The surface this nanobody covered was an aromatic-lined hollow and its surrounding loops on the FKBP-type PPIase domain of FK506-binding protein 2 from Podospora anserina. None of these binders was made or assayed; structures and outcomes alike were computed.

Target sequence: GDKINVHYKGTLKSNGEKFDSSYDRQSPFSFKLGAGMVIKGWDEGLVDMCIGEKRTLTIGPSYGYGDRNVGPIPAGSTLVFETELVGIE

Starting nanobody, numbered sequentially rather than by an antibody scheme: QLQLVESGGGLVQAGGSLRLSCTASGSTYAMGWFRQGPGKEREFVAYIYFNGGIIYYADSVKGRFTISRDNAKNTLYLQMNSLKSEDTAVYYCAAKESAVQPGPVWGKGTRVTVSS

Computed backbone of the complex, before any changes:
């Protein structure tokens, strides 16, 4: 339920290509955890992080974008996120 | 909450040009343009990812429209050339702050009317 600030880097497991990084924008992403504001793999995978903790999430398509193409992310992709909790609001 | 403000819409003759702008309240993973013509559903036009690479255009606008962004100003542009009456629509800016969001945030739209 907390609003958290997360830095991250997302890559496709199949080829290692980066599709997004908050570090490139020099701005962490803020959202309310567990509220459906992000893909299911994030809402479940980031529970109980401490500030400064780094966590790698490997997210299969059912917890990600499923069988849909979403921009540079092909249908059925497994996603790898390197995350860092930088704040809690 | 990410906020989007479009500008640049107006009345233009067929064959003419118009440039749309959209300013976001913060940095974004992706920004794009959608449009809704009279009596039609909203349709994709173009979008662009943070690094400025062109990711995708709708077939109906390829070669005529150019999408670009200025990350320092958090501003998205759509240069529309060789306009046709079928381009008449409300043009909506859309943005995702992060790839992990299920859907975009939408602007209020700016109207483009192409007269023959």

In round 1, p.Ala99Tyr was predicted to fall far below the starting baseline. The binder's Ala99 had rested against target Phe19 and Asp20, its backbone hydrogen-bonded to Asp20 and Tyr65. The variant could not be placed reliably, perhaps because a phenol ring needed too much room.

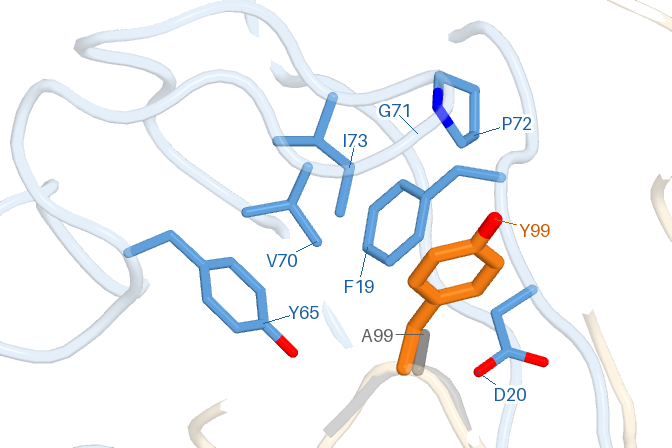
Binder p.Ala99Tyr near target Phe19, Asp20 and Tyr65, with the old side chain gray, the new one orange and target residues blue. Each close-up shows one of several predicted models, with close polar atoms joined by dashes; the text counts only contacts that most of the models share.

Round 2, p.Ala99Gly, gave weaker computed binding. No dependable binding position emerged. Glycine removed the methyl group beside target Phe19 and may also have made the binder's loop too flexible.

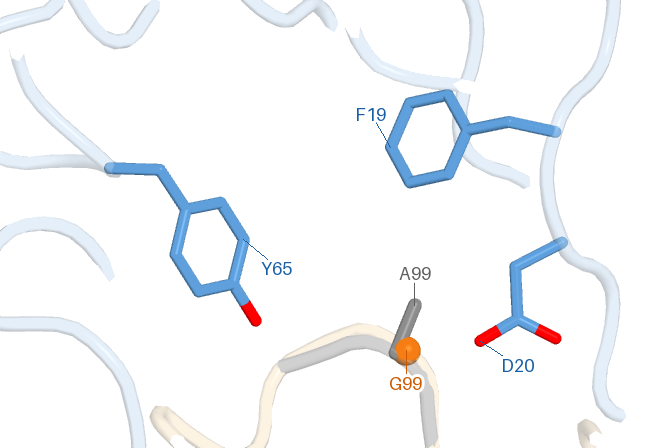
Binder p.Ala99Gly with target Phe19, Asp20 and Tyr65.

With p.Val100Pro in round 3, the nanobody was expected to bind far more loosely. Its Val100 had nestled among target Phe29, Val38, Ile39, Trp42 and Phe81, with a main-chain hydrogen bond to Ile39. Proline lacks an amide hydrogen and plausibly broke that bond, though the model was too uncertain to show it.

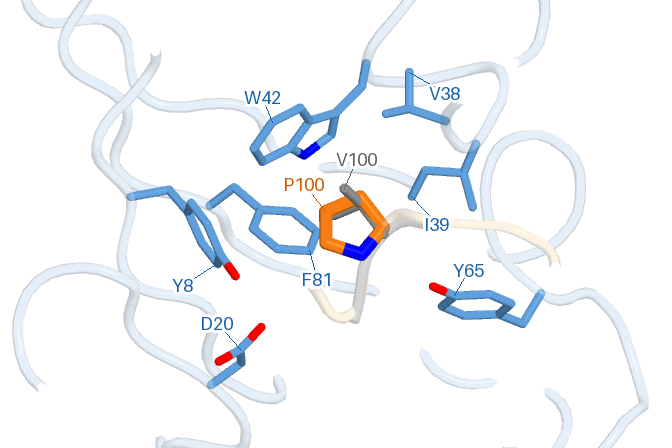
Binder p.Val100Pro among target Val38, Ile39, Trp42 and Phe81.

For p.Glu97Tyr + p.Val100Trp in round 4, predicted affinity declined steeply. The binder's Glu97 had touched target Phe29 and bonded to Arg25 through its backbone. The variant had no convincing placement. Tryptophan may have overfilled the hollow, but the two replacements could not be judged separately.

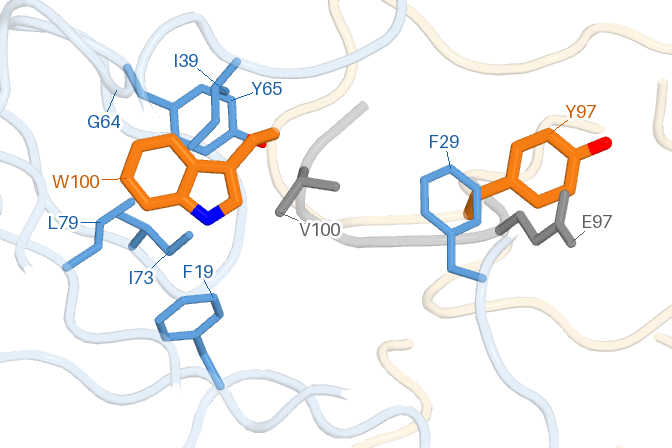
Binder p.Glu97Tyr + p.Val100Trp laid onto the earlier pose, near target Phe29, Ile39 and Tyr65.

With p.Tyr29Trp in round 5, the modelled hold tightened. Tyrosine had contacted only target Asp20. Tryptophan kept that contact, reached Val70 and Pro72, and hydrogen-bonded to the Phe19 backbone. The indole's broad face and NH donor apparently suited this partly polar edge, and the variant became the baseline.

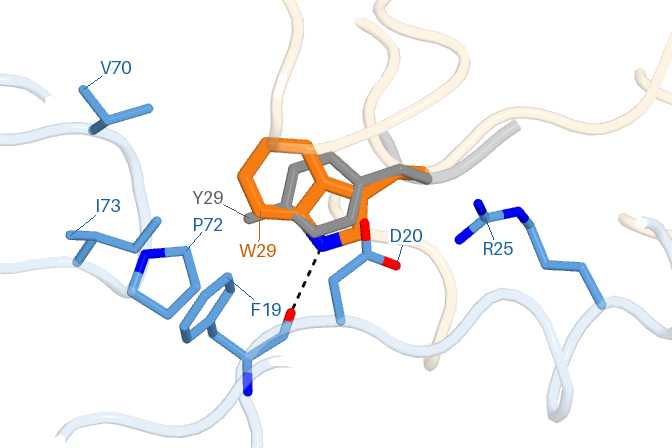
Binder p.Tyr29Trp with target Phe19, Asp20, Val70 and Pro72.

For p.Tyr56Gly + p.Val100Ile in round 6, binding was predicted to deteriorate. The binder's Tyr56 had leaned on target Gly71 and bonded to its backbone, whereas glycine made no lasting contact. Ile100 kept valine's partners and added a backbone bond to target Tyr65. The missing ring, the larger side chain in the hollow, or both could have been responsible.

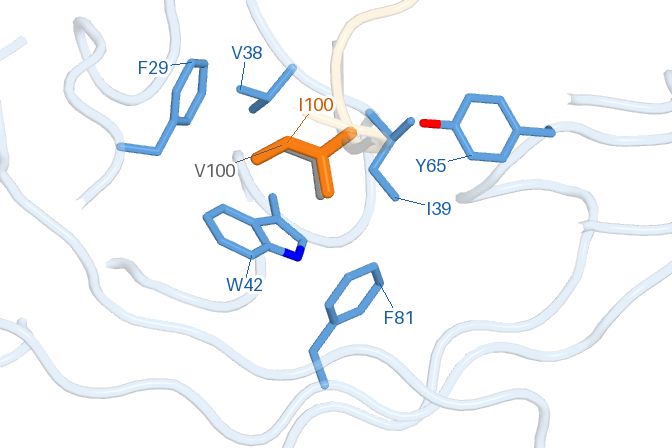
Binder p.Val100Ile among target Phe29, Ile39, Trp42 and Tyr65.

Computation placed round 7, p.Ser27Ile + p.Phe50Arg, below the baseline. Binder position 27 still touched target Arg25. Phe50 had met target Asp24 and Arg25, but arginine met only Arg25, possibly setting like charges against each other. The binder's Val100 also lost its packing against target Ile39, so the cause was ambiguous.

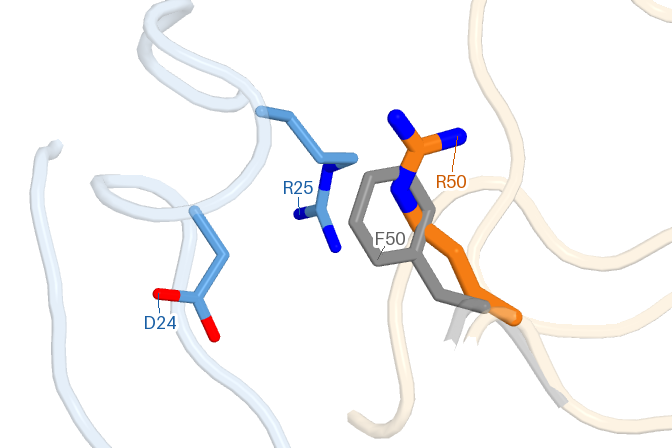
Binder p.Phe50Arg beside target Asp24 and Arg25.

Round 8, p.Ser98Asp, produced much weaker computed binding. The binder's serine had hydrogen-bonded to target Tyr8 and lain against Phe29. Aspartate yielded no trustworthy complex, perhaps because a carboxylate is costly to strip of water among aromatic rings and near the target's acidic Asp20.

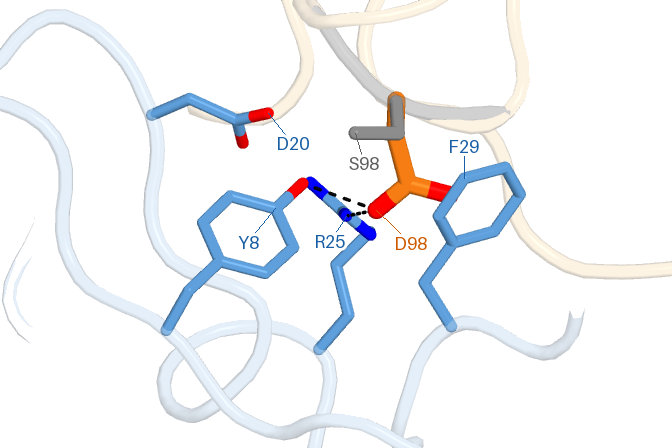
Binder p.Ser98Asp with target Tyr8, Asp20 and Phe29.

Once p.Pro102Arg went in for round 9, the nanobody was predicted to bind more tightly. Proline had touched only target Val38. Arginine lay against both Met37 and Val38, made a main-chain bond with Met37, and bonded to the Val38 backbone. Gaining an amide hydrogen and a long, donor-rich side chain probably helped it engage this loop. Arg102 joined Trp29 in the baseline.

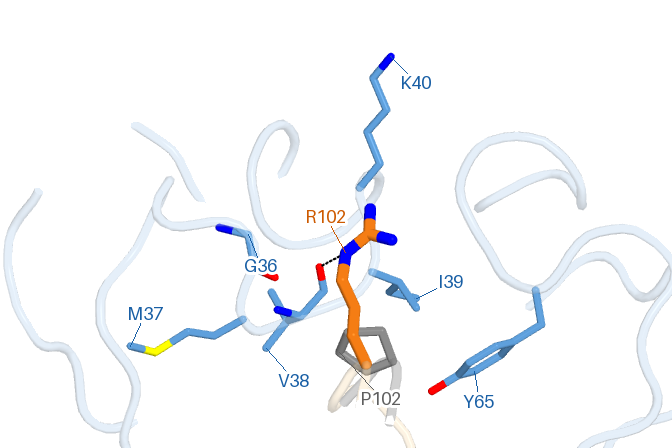
Binder p.Pro102Arg along target Gly36, Met37 and Val38.

For p.Ala99Leu in round 10, computed affinity dropped sharply. Leucine kept alanine's contacts and added packing against target Tyr65, Ile73 and Phe81. However, binder Trp29 lost target Val70, and binder Gln101 lost its backbone bond to target Tyr65. The extra bulk seemed to win local contacts by displacing its neighbours.

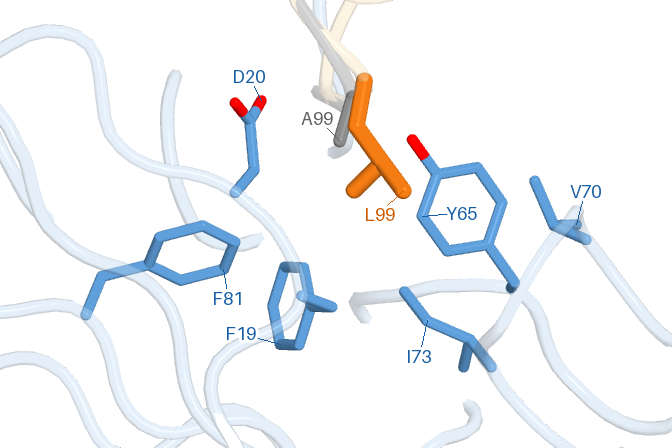
Binder p.Ala99Leu among target Phe19, Tyr65, Ile73 and Phe81.

With p.Phe50Asp + p.Val100Met in round 11, the predicted hold loosened. In this background, neither residue at binder position 50 consistently touched the target. Met100 traded target Phe29 for Phe19 while keeping valine's other partners. A longer, more flexible chain may have fitted less well, though the new charge could also have mattered.

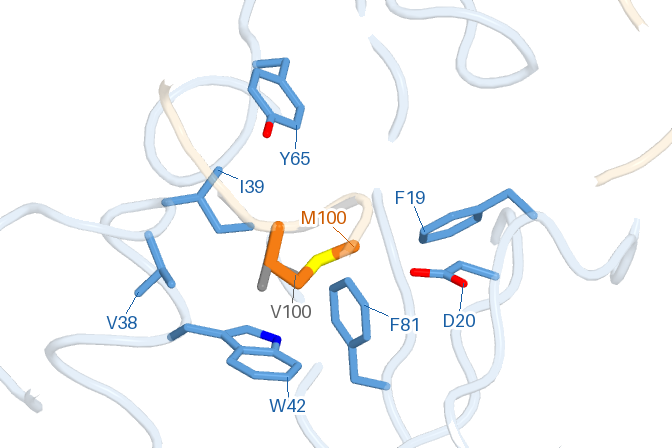
Binder p.Val100Met among target Phe19, Ile39, Trp42 and Phe81.

For p.Glu97Ile + p.Ala99Ser in round 12, binding was expected to improve. Binder Ile97 retained glutamate's contacts, while Ser99 kept alanine's and added a hydrogen bond to target Asp20. Binder Asn51 also gained a bond to the target's Lys18 backbone and contact with Phe19. A small hydroxyl beside a carboxylate made chemical sense, but so did a nonpolar chain beside target Phe29, so neither earned sole credit. Both were carried forward.

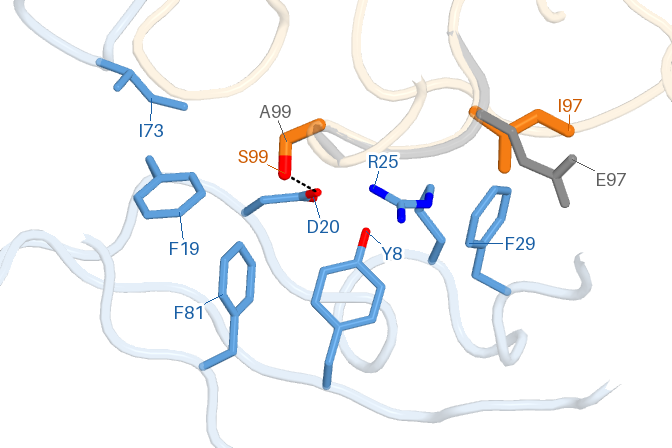
Binder p.Glu97Ile + p.Ala99Ser with target Phe19, Asp20, Arg25 and Phe29.

Modelling put round 13, p.Val100Met + p.Gln101Asn, far below the baseline. Methionine added contact with target Tyr8 and a backbone bond to Tyr65, and asparagine preserved glutamine's contacts with target Phe29 and Tyr65. Farther out, binder Tyr49 and Phe50 shifted their contacts, and Asn51 lost its bonds to the target's Lys18 and Phe19 backbone. The pair may have changed how the nanobody sat.

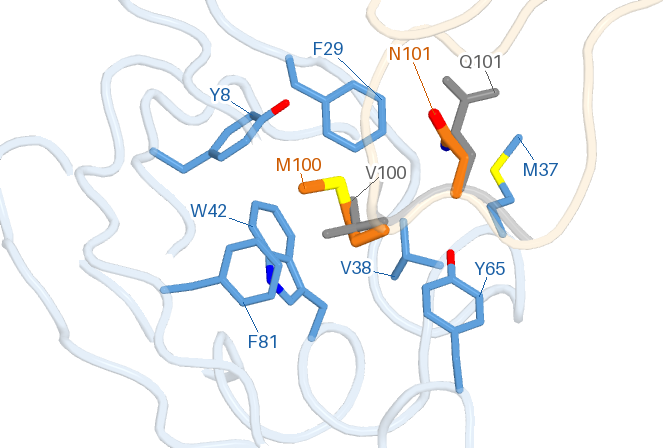
Binder p.Val100Met + p.Gln101Asn with target Tyr8, Phe29, Trp42 and Tyr65.

After p.Tyr49Ser in round 14, the nanobody bound more loosely in the model. Tyrosine had covered target Val70, Gly71 and Pro72, which serine was presumably too short to reach. Binder Asn51 also let go of target Lys18 and Phe19, and new contacts from binder Tyr47 and Phe50 did not compensate.

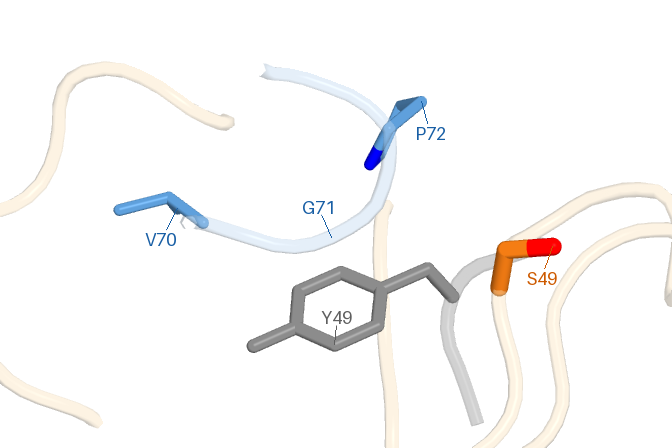
Binder p.Tyr49Ser beside target Val70, Gly71 and Pro72.

For p.Ile97Val in round 15, predicted affinity held roughly steady. Valine kept both the backbone bond to target Arg25 and the contact with Phe29, suggesting that isoleucine's extra carbon contributed little. The baseline retained Ile97.

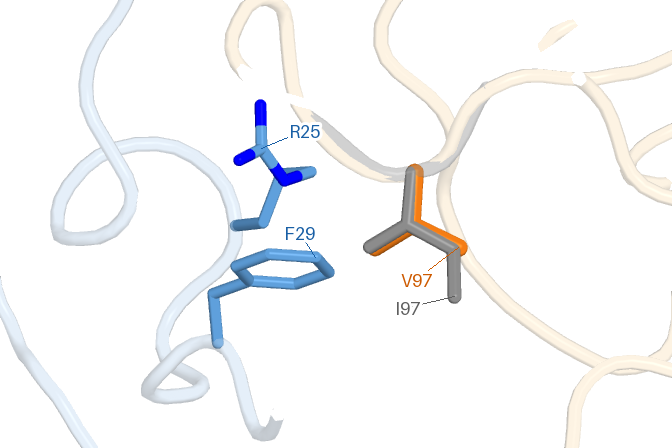
Binder p.Ile97Val with target Arg25 and Phe29.

With p.Val100Ile alone in round 16, the computed hold slackened. Isoleucine met the same target residues as valine and kept the main-chain bond to Ile39, so the contacts did not explain the loss. The hollow may have had no comfortable room for another carbon.

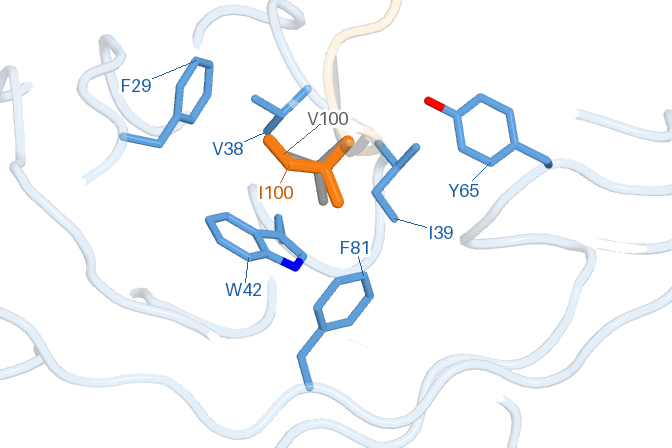
Binder p.Val100Ile among target Phe29, Val38, Ile39 and Trp42.

For p.Tyr49Asn in round 17, modelled binding worsened. Like serine, asparagine lost the target's Val70 to Pro72 stretch, and binder Asn51 again disengaged while Tyr47 and Phe50 picked up contacts. The two rounds suggested that a short polar side chain could not substitute for a ring lying across this loop.

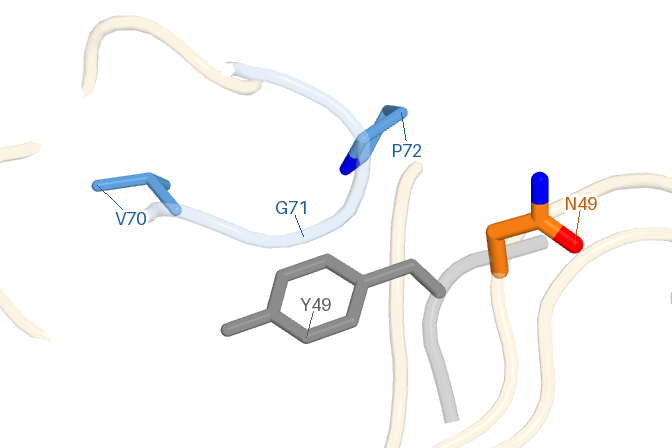
Binder p.Tyr49Asn beside target Val70, Gly71 and Pro72.

The prediction for round 18, p.Ser99His + p.Arg102Gln, landed far below the baseline. Binder Ser99 had bonded to target Asp20, and binder Arg102 to the backbone of target Gly36, Met37 and Val38. The variant's placement was unresolved. Crowding by histidine would match the tyrosine and leucine results, but losing arginine may have contributed.

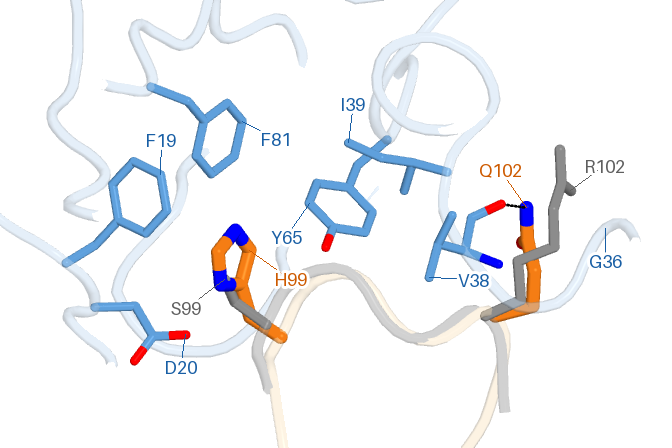
Binder p.Ser99His + p.Arg102Gln with target Phe19, Asp20, Gly36 and Val38.

Round 19, p.Ser27Ile alone, gave weaker computed binding. Both side chains touched target Arg25, so the local contact offered no explanation. Elsewhere, binder Asn51 lost its bonds to the target backbone, and binder Tyr49 exchanged contact with target Val70 for a bond to Gly71. Binder Phe50 regained target Asp24 and Arg25. These shifts hinted that the bulkier residue had nudged the interface.

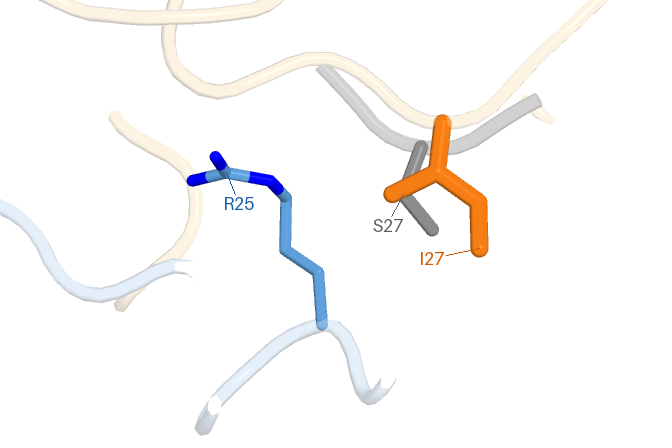
Binder p.Ser27Ile beside target Arg25.

The best design was the round 12 baseline, p.Tyr29Trp + p.Glu97Ile + p.Ala99Ser + p.Pro102Arg. It was predicted to bind far better than the start, with moderate confidence in the modelled interface.

Final sequence: QLQLVESGGGLVQAGGSLRLSCTASGSTWAMGWFRQGPGKEREFVAYIYFNGGIIYYADSVKGRFTISRDNAKNTLYLQMNSLKSEDTAVYYCAAKISSVQRGPVWGKGTRVTVSS

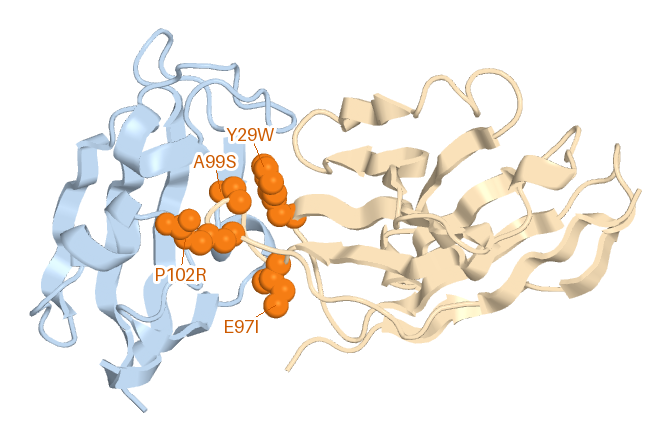
The whole final complex, with the target pale blue, the binder pale orange and side chains differing from the start as orange spheres.

Overall, the predictions favored an interface carried by binder residues 97 to 102, with compact side chains at its centre. Val100 suited the hydrophobic hollow, while Ser98 and Ser99 offered hydroxyls to target Tyr8 and Asp20, although Ser99 was only introduced together with Ile97. Position 97 accepted isoleucine or valine, Gln101 bonded through its backbone to target Tyr65, and Arg102 engaged the target backbone from Gly36 to Val38. Around the rim, the models preferred the binder's aromatic Trp29 and Tyr49 against the target's Val70 to Pro72 loop, and serine over isoleucine at 27.

The predictions argued against glycine or bulk at binder position 99, aspartate at 98, proline or the larger residues tried at 100, and short polar residues at 49. Extra contacts in the hollow brought no predicted benefit when they came with lost hydrogen bonds elsewhere.